# Substitutions in a nanobody directed at a DUF2087 protein

The starting design is a 125-residue nanobody (VHH) modelled against a DUF2087 domain-containing protein from Mycoplasmatota. All structures and binding outcomes described here are computed predictions, not measurements.

Target sequence: MMKFDISEIDKEEAVKRYVESISPLKLKVFPKKEKQKVILLQLIIQLFDQKMKYNESEINDILKPVYNDYVIIRRYLVDYKFLGRLDNGKLYWVEDRKEI

Starting design: QVQLVESGGGSVQAGGSLRLSCAASGYTNSIRVMGWFRQAPGKEREGVAALIRFVGLAYYADSVKGRFTVSLDNAKNTVYLQMNSLKPEDTALYYCAAMIVMKDGLLDPKNYDYWGQGTQVTVSA

Backbone model:
Amino acid sequence: MMKFDISEIDKEEAVKRYVESISPLKLKVFPKKEKQKVILLQLIIQLFDQKMKYNESEINDILKPVYNDYVIIRRYLVDYKFLGRLDNGKLYWVEDRKEI
Amino acid sequence: QVQLVESGGGSVQAGGSLRLSCAASGYTNSIRVMGWFRQAPGKEREGVAALIRFVGLAYYADSVKGRFTVSLDNAKNTVYLQMNSLKPEDTALYYCAAMIVMKDGLLDPKNYDYWGQGTQVTVSA
Repeated sequence: MMKFDISEIDKEEAVKRYVESISPLKLKVFPKKEKQKVILLQLIIQLFDQKMKYNESEINDILKPVYNDYVIIRRYLVDYKFLGRLDNGKLYWVEDRKEI
Repeated sequence: QVQLVESGGGSVQAGGSLRLSCAASGYTNSIRVMGWFRQAPGKEREGVAALIRFVGLAYYADSVKGRFTVSLDNAKNTVYLQMNSLKPEDTALYYCAAMIVMKDGLLDPKNYDYWGQGTQVTVSA
């Protein structure tokens, strides 16, 4: 897992390039570069309550307004360890991420 | 648990300026959005400004846009509201608030989880 040095300028540029609106959160397009992906996923995870558990339908309902291909967003949130889940996909939670 | 303490309120003549501060303490890493709200006597609480902490982006009510600026000092866990070109209709009790889950409606008080006690701003004609 790559660790990035993300500056405030990096965040501003990512929002300008990839975000259509901030409230409600909507993306224009999802980035292909790893640093930009991490910035957007850090923004998207803020839509989730750190103390709640979710089923997959609840995750999807939160992500659908954000991006048309919300399934790939959900996959990235899990793969980049912003969300945890059971192997059977019946339960999701926000991960208490540690810096690597 | 998050505590918010406002300061910087006071009396000023129309056209004047004030800077409000809101110091956050406790579990501040949970804070996603910092908001400023105000309530005049006999009126409902209304959103003034909000700042999305992660990206440093600000959103303003139309009535204050161009006159008020919200900013954040992450090192001090303190958000500021710079209020310029003040008008008598800006007179109100001003509240700082924190949102721990980013929701639509950055200026909707129902979306905010923690509130300060308020600081009075009085603008005389």

Numbering runs sequentially along each chain and follows no antibody scheme. In the binder's CDR2, Phe54 lies against target helix residues Lys11, Gln42 and Leu43, with a backbone hydrogen bond to Lys11, while binder Ile52 meets target Ile22. In CDR3, Val101 covers target Leu47, Phe48 and Asp49, and binder Met102 rests on target Gln46 and Leu47, pairing backbones with Gln46. Binder residues 104 to 106 follow the target loop at Ser23 and Pro24, and CDR1 places Arg32 against target Gln46.

Each design substitutes binder residues in the best design so far, called the reference, and is compared with it.

## 1. Y27Q

The predicted interaction of the Y27Q variant keeps about the strength of the reference. Tyr27 in CDR1 only grazes target Gln50 and glutamine finds no steady partner, so the ring seems to contribute little. The substitution is not kept.

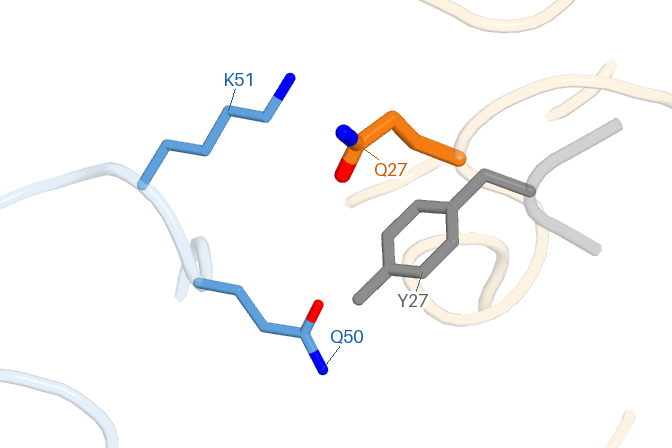
Y27Q near target Gln50 and Lys51, with the old side chain in gray, the new one in orange and target residues in blue. Dashes in these pictures mark polar contacts in a single prediction; the text counts only contacts that most of the models share.

## 2. F54Y+D104R

Predicted binding after F54Y+D104R is far worse than that of the reference. Phe54 sits against the target helices and Asp104 against target Pro24, but the variant cannot be placed reliably. Either the added hydroxyl or the charge reversal could be responsible.

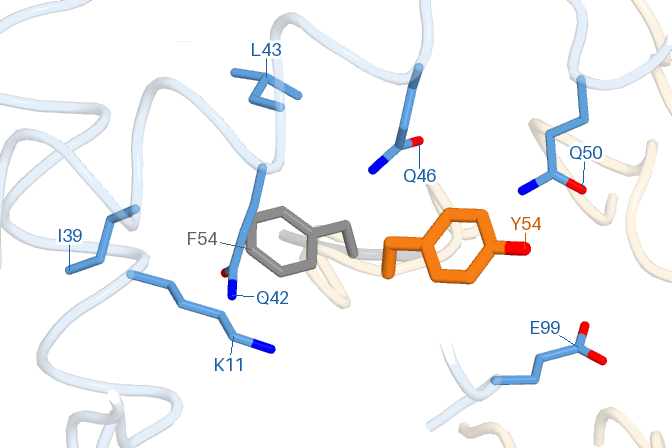
F54Y with target residues including Lys11, Ile39, Gln42 and Leu43.

## 3. G105K

Relative to the reference, G105K weakens the modelled association. The Gly105 backbone hydrogen-bonds to target Ser23, whereas lysine only brushes that residue. A long, charged side chain may keep CDR3 from approaching the target loop closely.

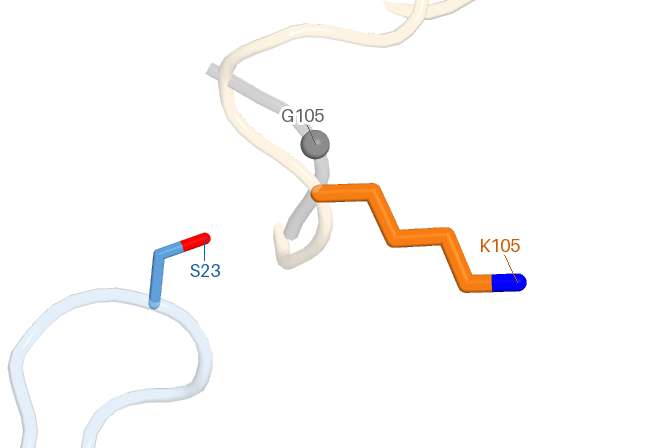
G105K beside target Ser23.

## 4. R53I

As a result of R53I, predicted affinity increases. Neither arginine nor isoleucine holds a steady target contact at this CDR2 position, so contacts do not explain the gain. An indirect effect on neighbouring binder Phe54 is possible. This design becomes the reference.

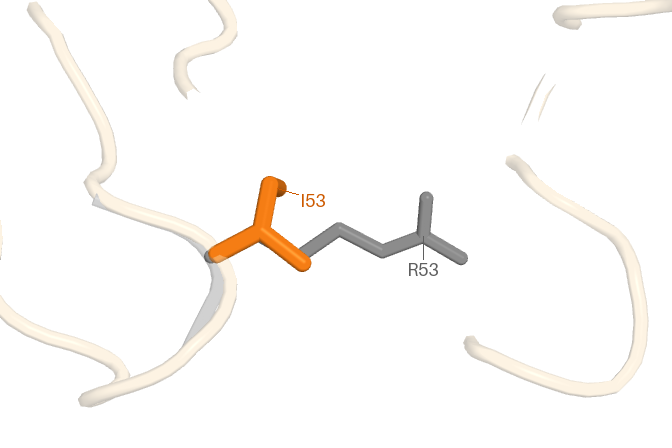
R53I, with no target residue near enough to be drawn.

## 5. F54I+D104Y

The interface after F54I+D104Y is predicted to be far less stable. Ile54 keeps the backbone bond to target Lys11 but trades packing against Lys11 and Leu43 for Gln46, while Tyr104 spreads from target Pro24 onto Ser23. Binder Val55 and Val101 lose target Val15 and Leu47, respectively. Lost nonpolar packing may outweigh gains elsewhere, including new hydrogen bonds from binder Arg32.

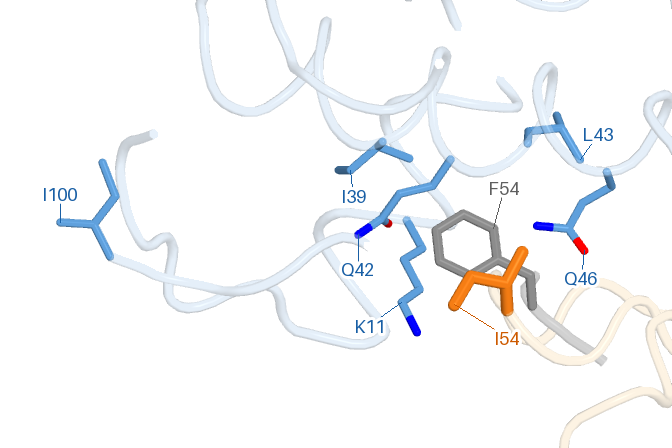
F54I with target residues including Lys11, Gln42, Leu43 and Gln46.

## 6. R32S

The R32S change is roughly neutral for predicted binding and is not kept. Serine lies against target Gln46 as arginine does, suggesting that the long, positive side chain is dispensable. Binder Phe54 gains target Ile39, and binder Asp104 bonds to target Ser23, without evident benefit.

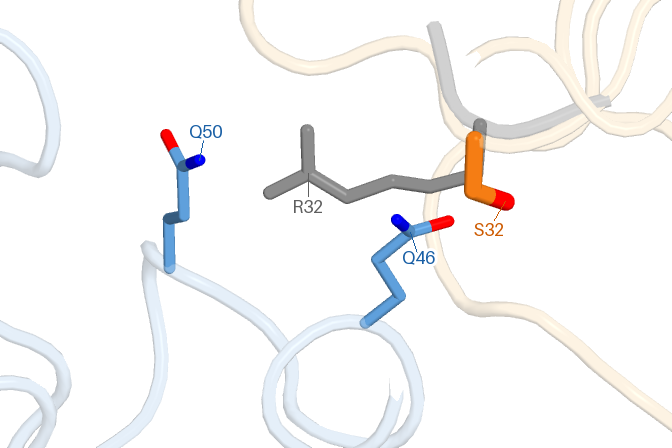
R32S near target Gln46 and Gln50.

## 7. R32N+L106Q

The R32N+L106Q variant is expected to interact about as strongly as the reference, which stays in place. Asn32 retains the contact with target Gln46, and Gln106 replaces leucine's packing against target Ser23 with a hydrogen bond. Such polar gains may be offset as binder Ile52 and Tyr59 leave target Ile22 and binder Met102 leaves target Leu47.

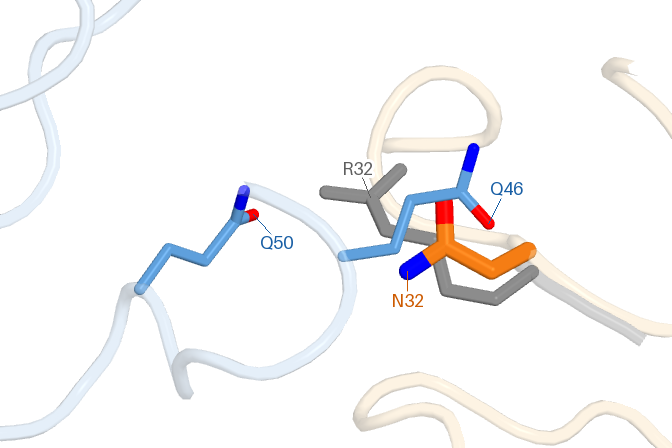
R32N near target Gln46 and Gln50.

## 8. R32L+L57S

Computed binding after R32L+L57S is much worse than that of the reference. Leu32 still meets target Gln46, but Ser57 in CDR2 gives up leucine's light contacts with target Val15 and Ile22. Reduced cover of this hydrophobic patch is a possible cause, although the contact changes are small and neither substitution is tested alone.

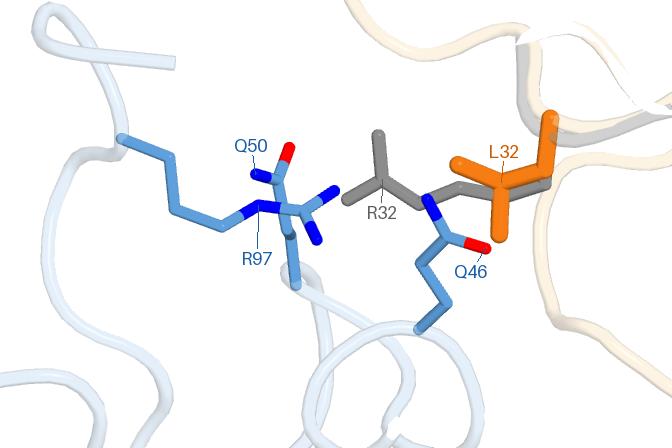
R32L with target Gln46, Gln50 and Arg97.

## 9. G56R+L106P

Relative to the reference, G56R+L106P strengthens the predicted association. Gly56 has no steady partner, whereas Arg56 reaches target Glu8, whose charge complements its own. Pro106 touches target Ser23 more lightly than leucine but may stiffen CDR3, where Met102 gains target Leu25 and Leu43 and Asp104 bonds to target Ser23. The two contributions cannot be separated, and both substitutions are carried forward.

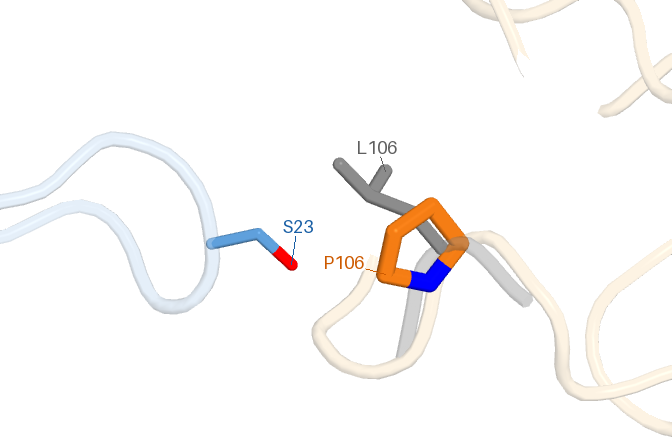
L106P beside target Ser23.

## 10. Y59N+V101I

With Y59N+V101I, predicted affinity decreases. Asn59 loses tyrosine's faint contacts with target Ile22 and Ser23, while Ile101 covers target Leu47, Phe48 and Asp49 just as valine does. These small differences leave the cause unclear.

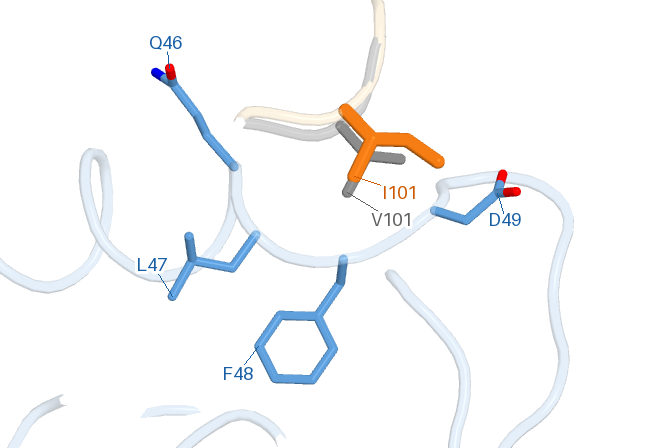
V101I with target Gln46, Leu47, Phe48 and Asp49.

## 11. G105S

The modelled interface after G105S is plausibly as stable as before, and glycine is retained. Serine preserves the backbone bond to target Ser23, although binder Asp104 loses its own bond to that residue. Taken with G105K, this suggests room for a small side chain only.

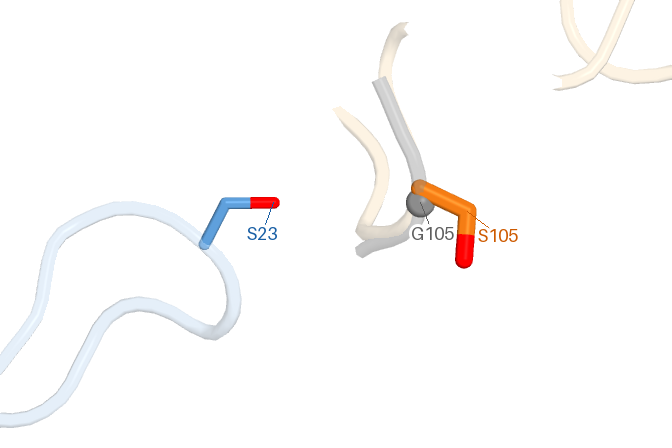
G105S beside target Ser23.

## 12. L57P+I100V

The L57P+I100V change hurts predicted binding severely. Pro57 keeps leucine's contact with target Ile22, and position 100 merely shifts a glancing contact from target Asp49 to Phe48. The contacts do not account for the loss, though proline might distort the CDR2 backbone.

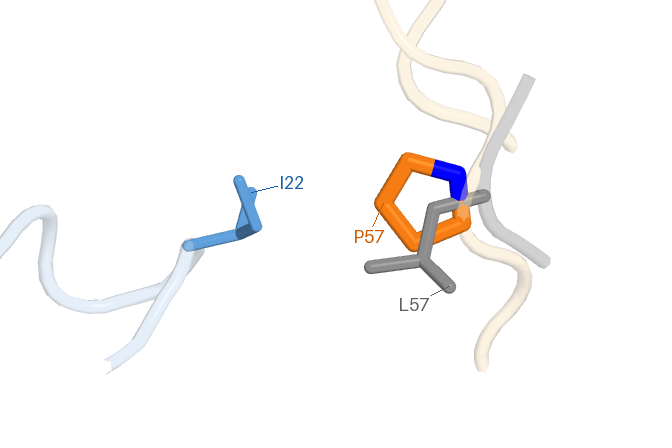
L57P beside target Ile22.

## 13. I100T+M102L

The predicted interaction of the I100T+M102L variant gains strength over the reference. Thr100 drops a marginal contact with target Asp49. Leu102 keeps the backbone pairing with target Gln46 and packs against Gln46 and Leu47, but lacks methionine's reach to Leu25 and Leu43. The gain is not evident from these contacts and might reflect leucine's lower flexibility or threonine's polarity. Both substitutions enter the reference.

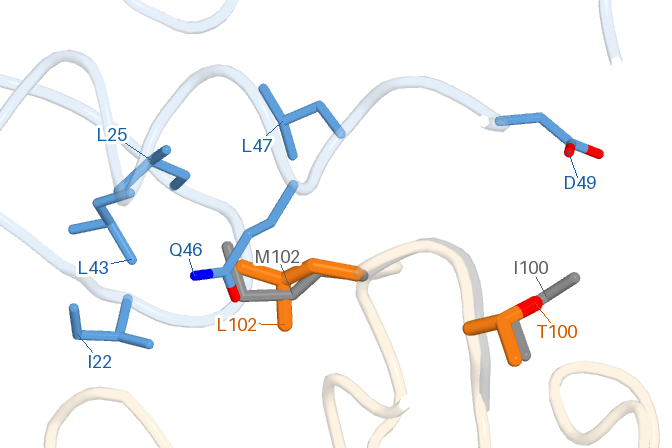
M102L and I100T with target residues including Leu25, Leu43, Gln46, Leu47 and Asp49.

## 14. F54L+L102M

Binding after F54L+L102M is predicted to be worse than that of the reference. Leu54 keeps most of phenylalanine's partners but exchanges target Ile39 for Gln46, and Met102 matches the contacts of Leu102. Binder Val55 and Val101 lose target Ile22 and Leu47, respectively. Both removing the ring and restoring methionine may contribute.

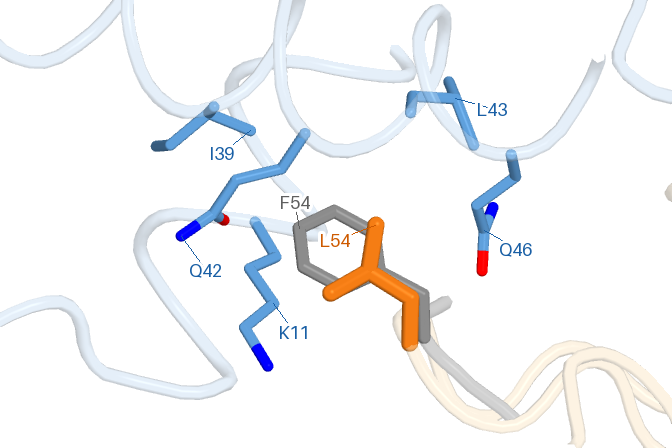
F54L with target Lys11, Ile39, Gln42, Leu43 and Gln46.

## 15. R32E

Compared with the reference, R32E weakens the computed association. Glu32 stays against target Gln46 and adds a salt bridge to target Arg97, but binder Val55 loses target Ile22. Since serine and asparagine are tolerated here, the negative charge may draw the binder into a less favorable position.

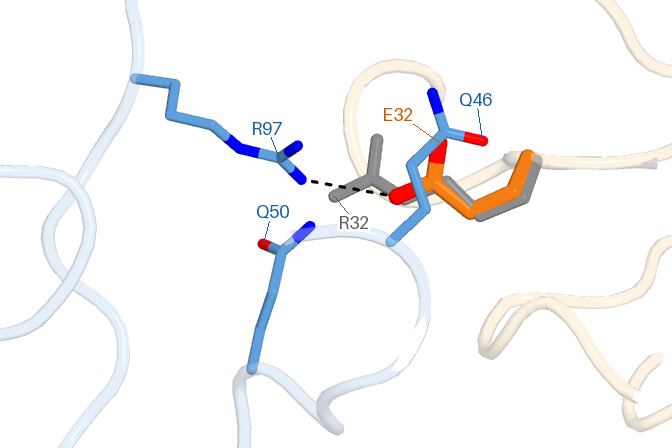
R32E with target Gln46, Gln50 and Arg97.

## 16. V55S+L102I

As a result of V55S+L102I, expected affinity falls. Val55 spans target Val15 and Ile22, whereas serine reaches only Val15. Ile102 keeps leucine's contacts and adds target Ile22, but binder Phe54 loses its bond to target Lys11. A polar residue probably suits the hydrophobic patch poorly, although altered branching at position 102 could also matter.

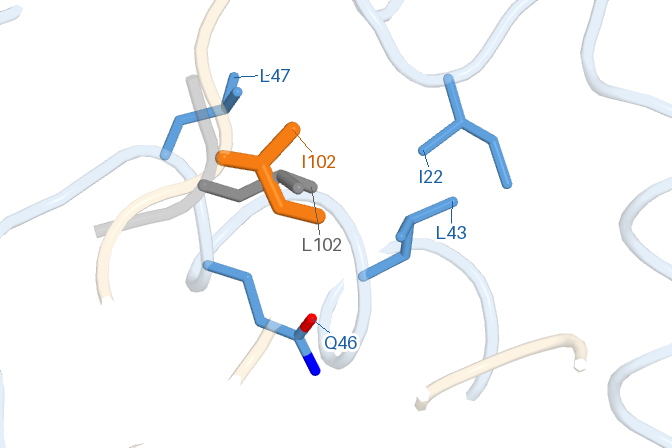
L102I with target Ile22, Leu43, Gln46 and Leu47.

## 17. F54L+L102Y

The modelled interface after F54L+L102Y is far less stable. Leu54 keeps its backbone bond but no longer packs against target Lys11 or Ile39. Tyr102 adds packing and a hydrogen bond at target Ile22, while binder Val55 loses target Val15 and Ile22. The drop exceeds that of F54L+L102M, suggesting that tyrosine's bulk disturbs the surrounding fit.

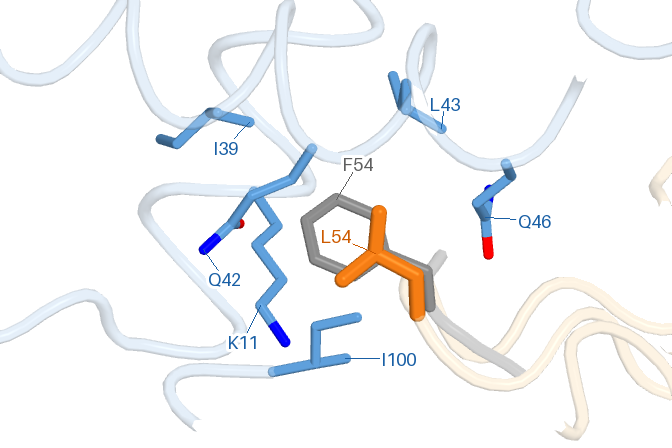
F54L with target residues including Lys11, Ile39, Gln42 and Leu43.

## The final design and what the target favors

The best design is design 13, which carries R53I+G56R+I100T+M102L+L106P. It is predicted to bind far better than the starting design, and its interface is modelled with confidence.

Final design: QVQLVESGGGSVQAGGSLRLSCAASGYTNSIRVMGWFRQAPGKEREGVAALIIFVRLAYYADSVKGRFTVSLDNAKNTVYLQMNSLKPEDTALYYCAAMTVLKDGPLDPKNYDYWGQGTQVTVSA

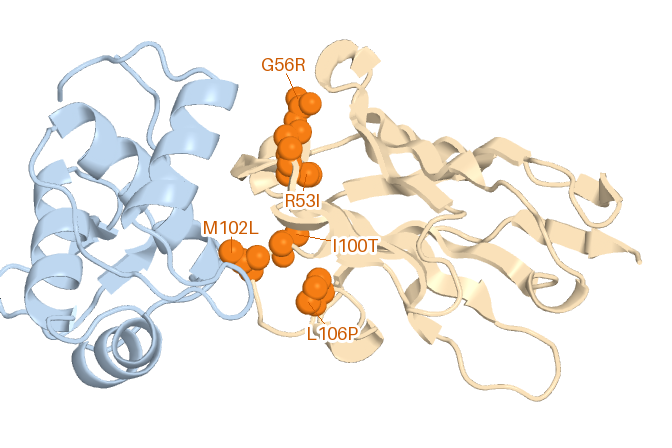
The final complex, with the target in pale blue, the binder in pale orange and side chains that differ from the start as orange spheres.

The predictions favor a largely hydrophobic CDR2. Binder Phe54 lies against target Lys11, Ile39, Gln42 and Leu43, and every design replacing it fares worse, though each also carries a second substitution. Binder Ile52, Val55 and Leu57 cover the target patch at Val15 and Ile22. Isoleucine is preferred to arginine at binder position 53, and Arg56 faces target Glu8 as part of a favorable pair with Pro106.

In CDR3, the predictions favor Val101 over target residues 47 to 49 and a medium-sized aliphatic residue at 102 whose backbone pairs with target Gln46, with leucine doing best alongside Thr100. Binder Asp104 and a small residue at 105 supply hydrogen bonds to target Ser23. In CDR1, position 27 accepts glutamine and position 32 accepts small polar residues.

The models disfavor glutamate at binder position 32, lysine at 105 and tyrosine at 102, and less certainly serine at 55 or 57 and proline at 57. Above all, they argue against gaining a hydrogen bond or salt bridge at the expense of packing against target Val15, Ile22 and Leu47.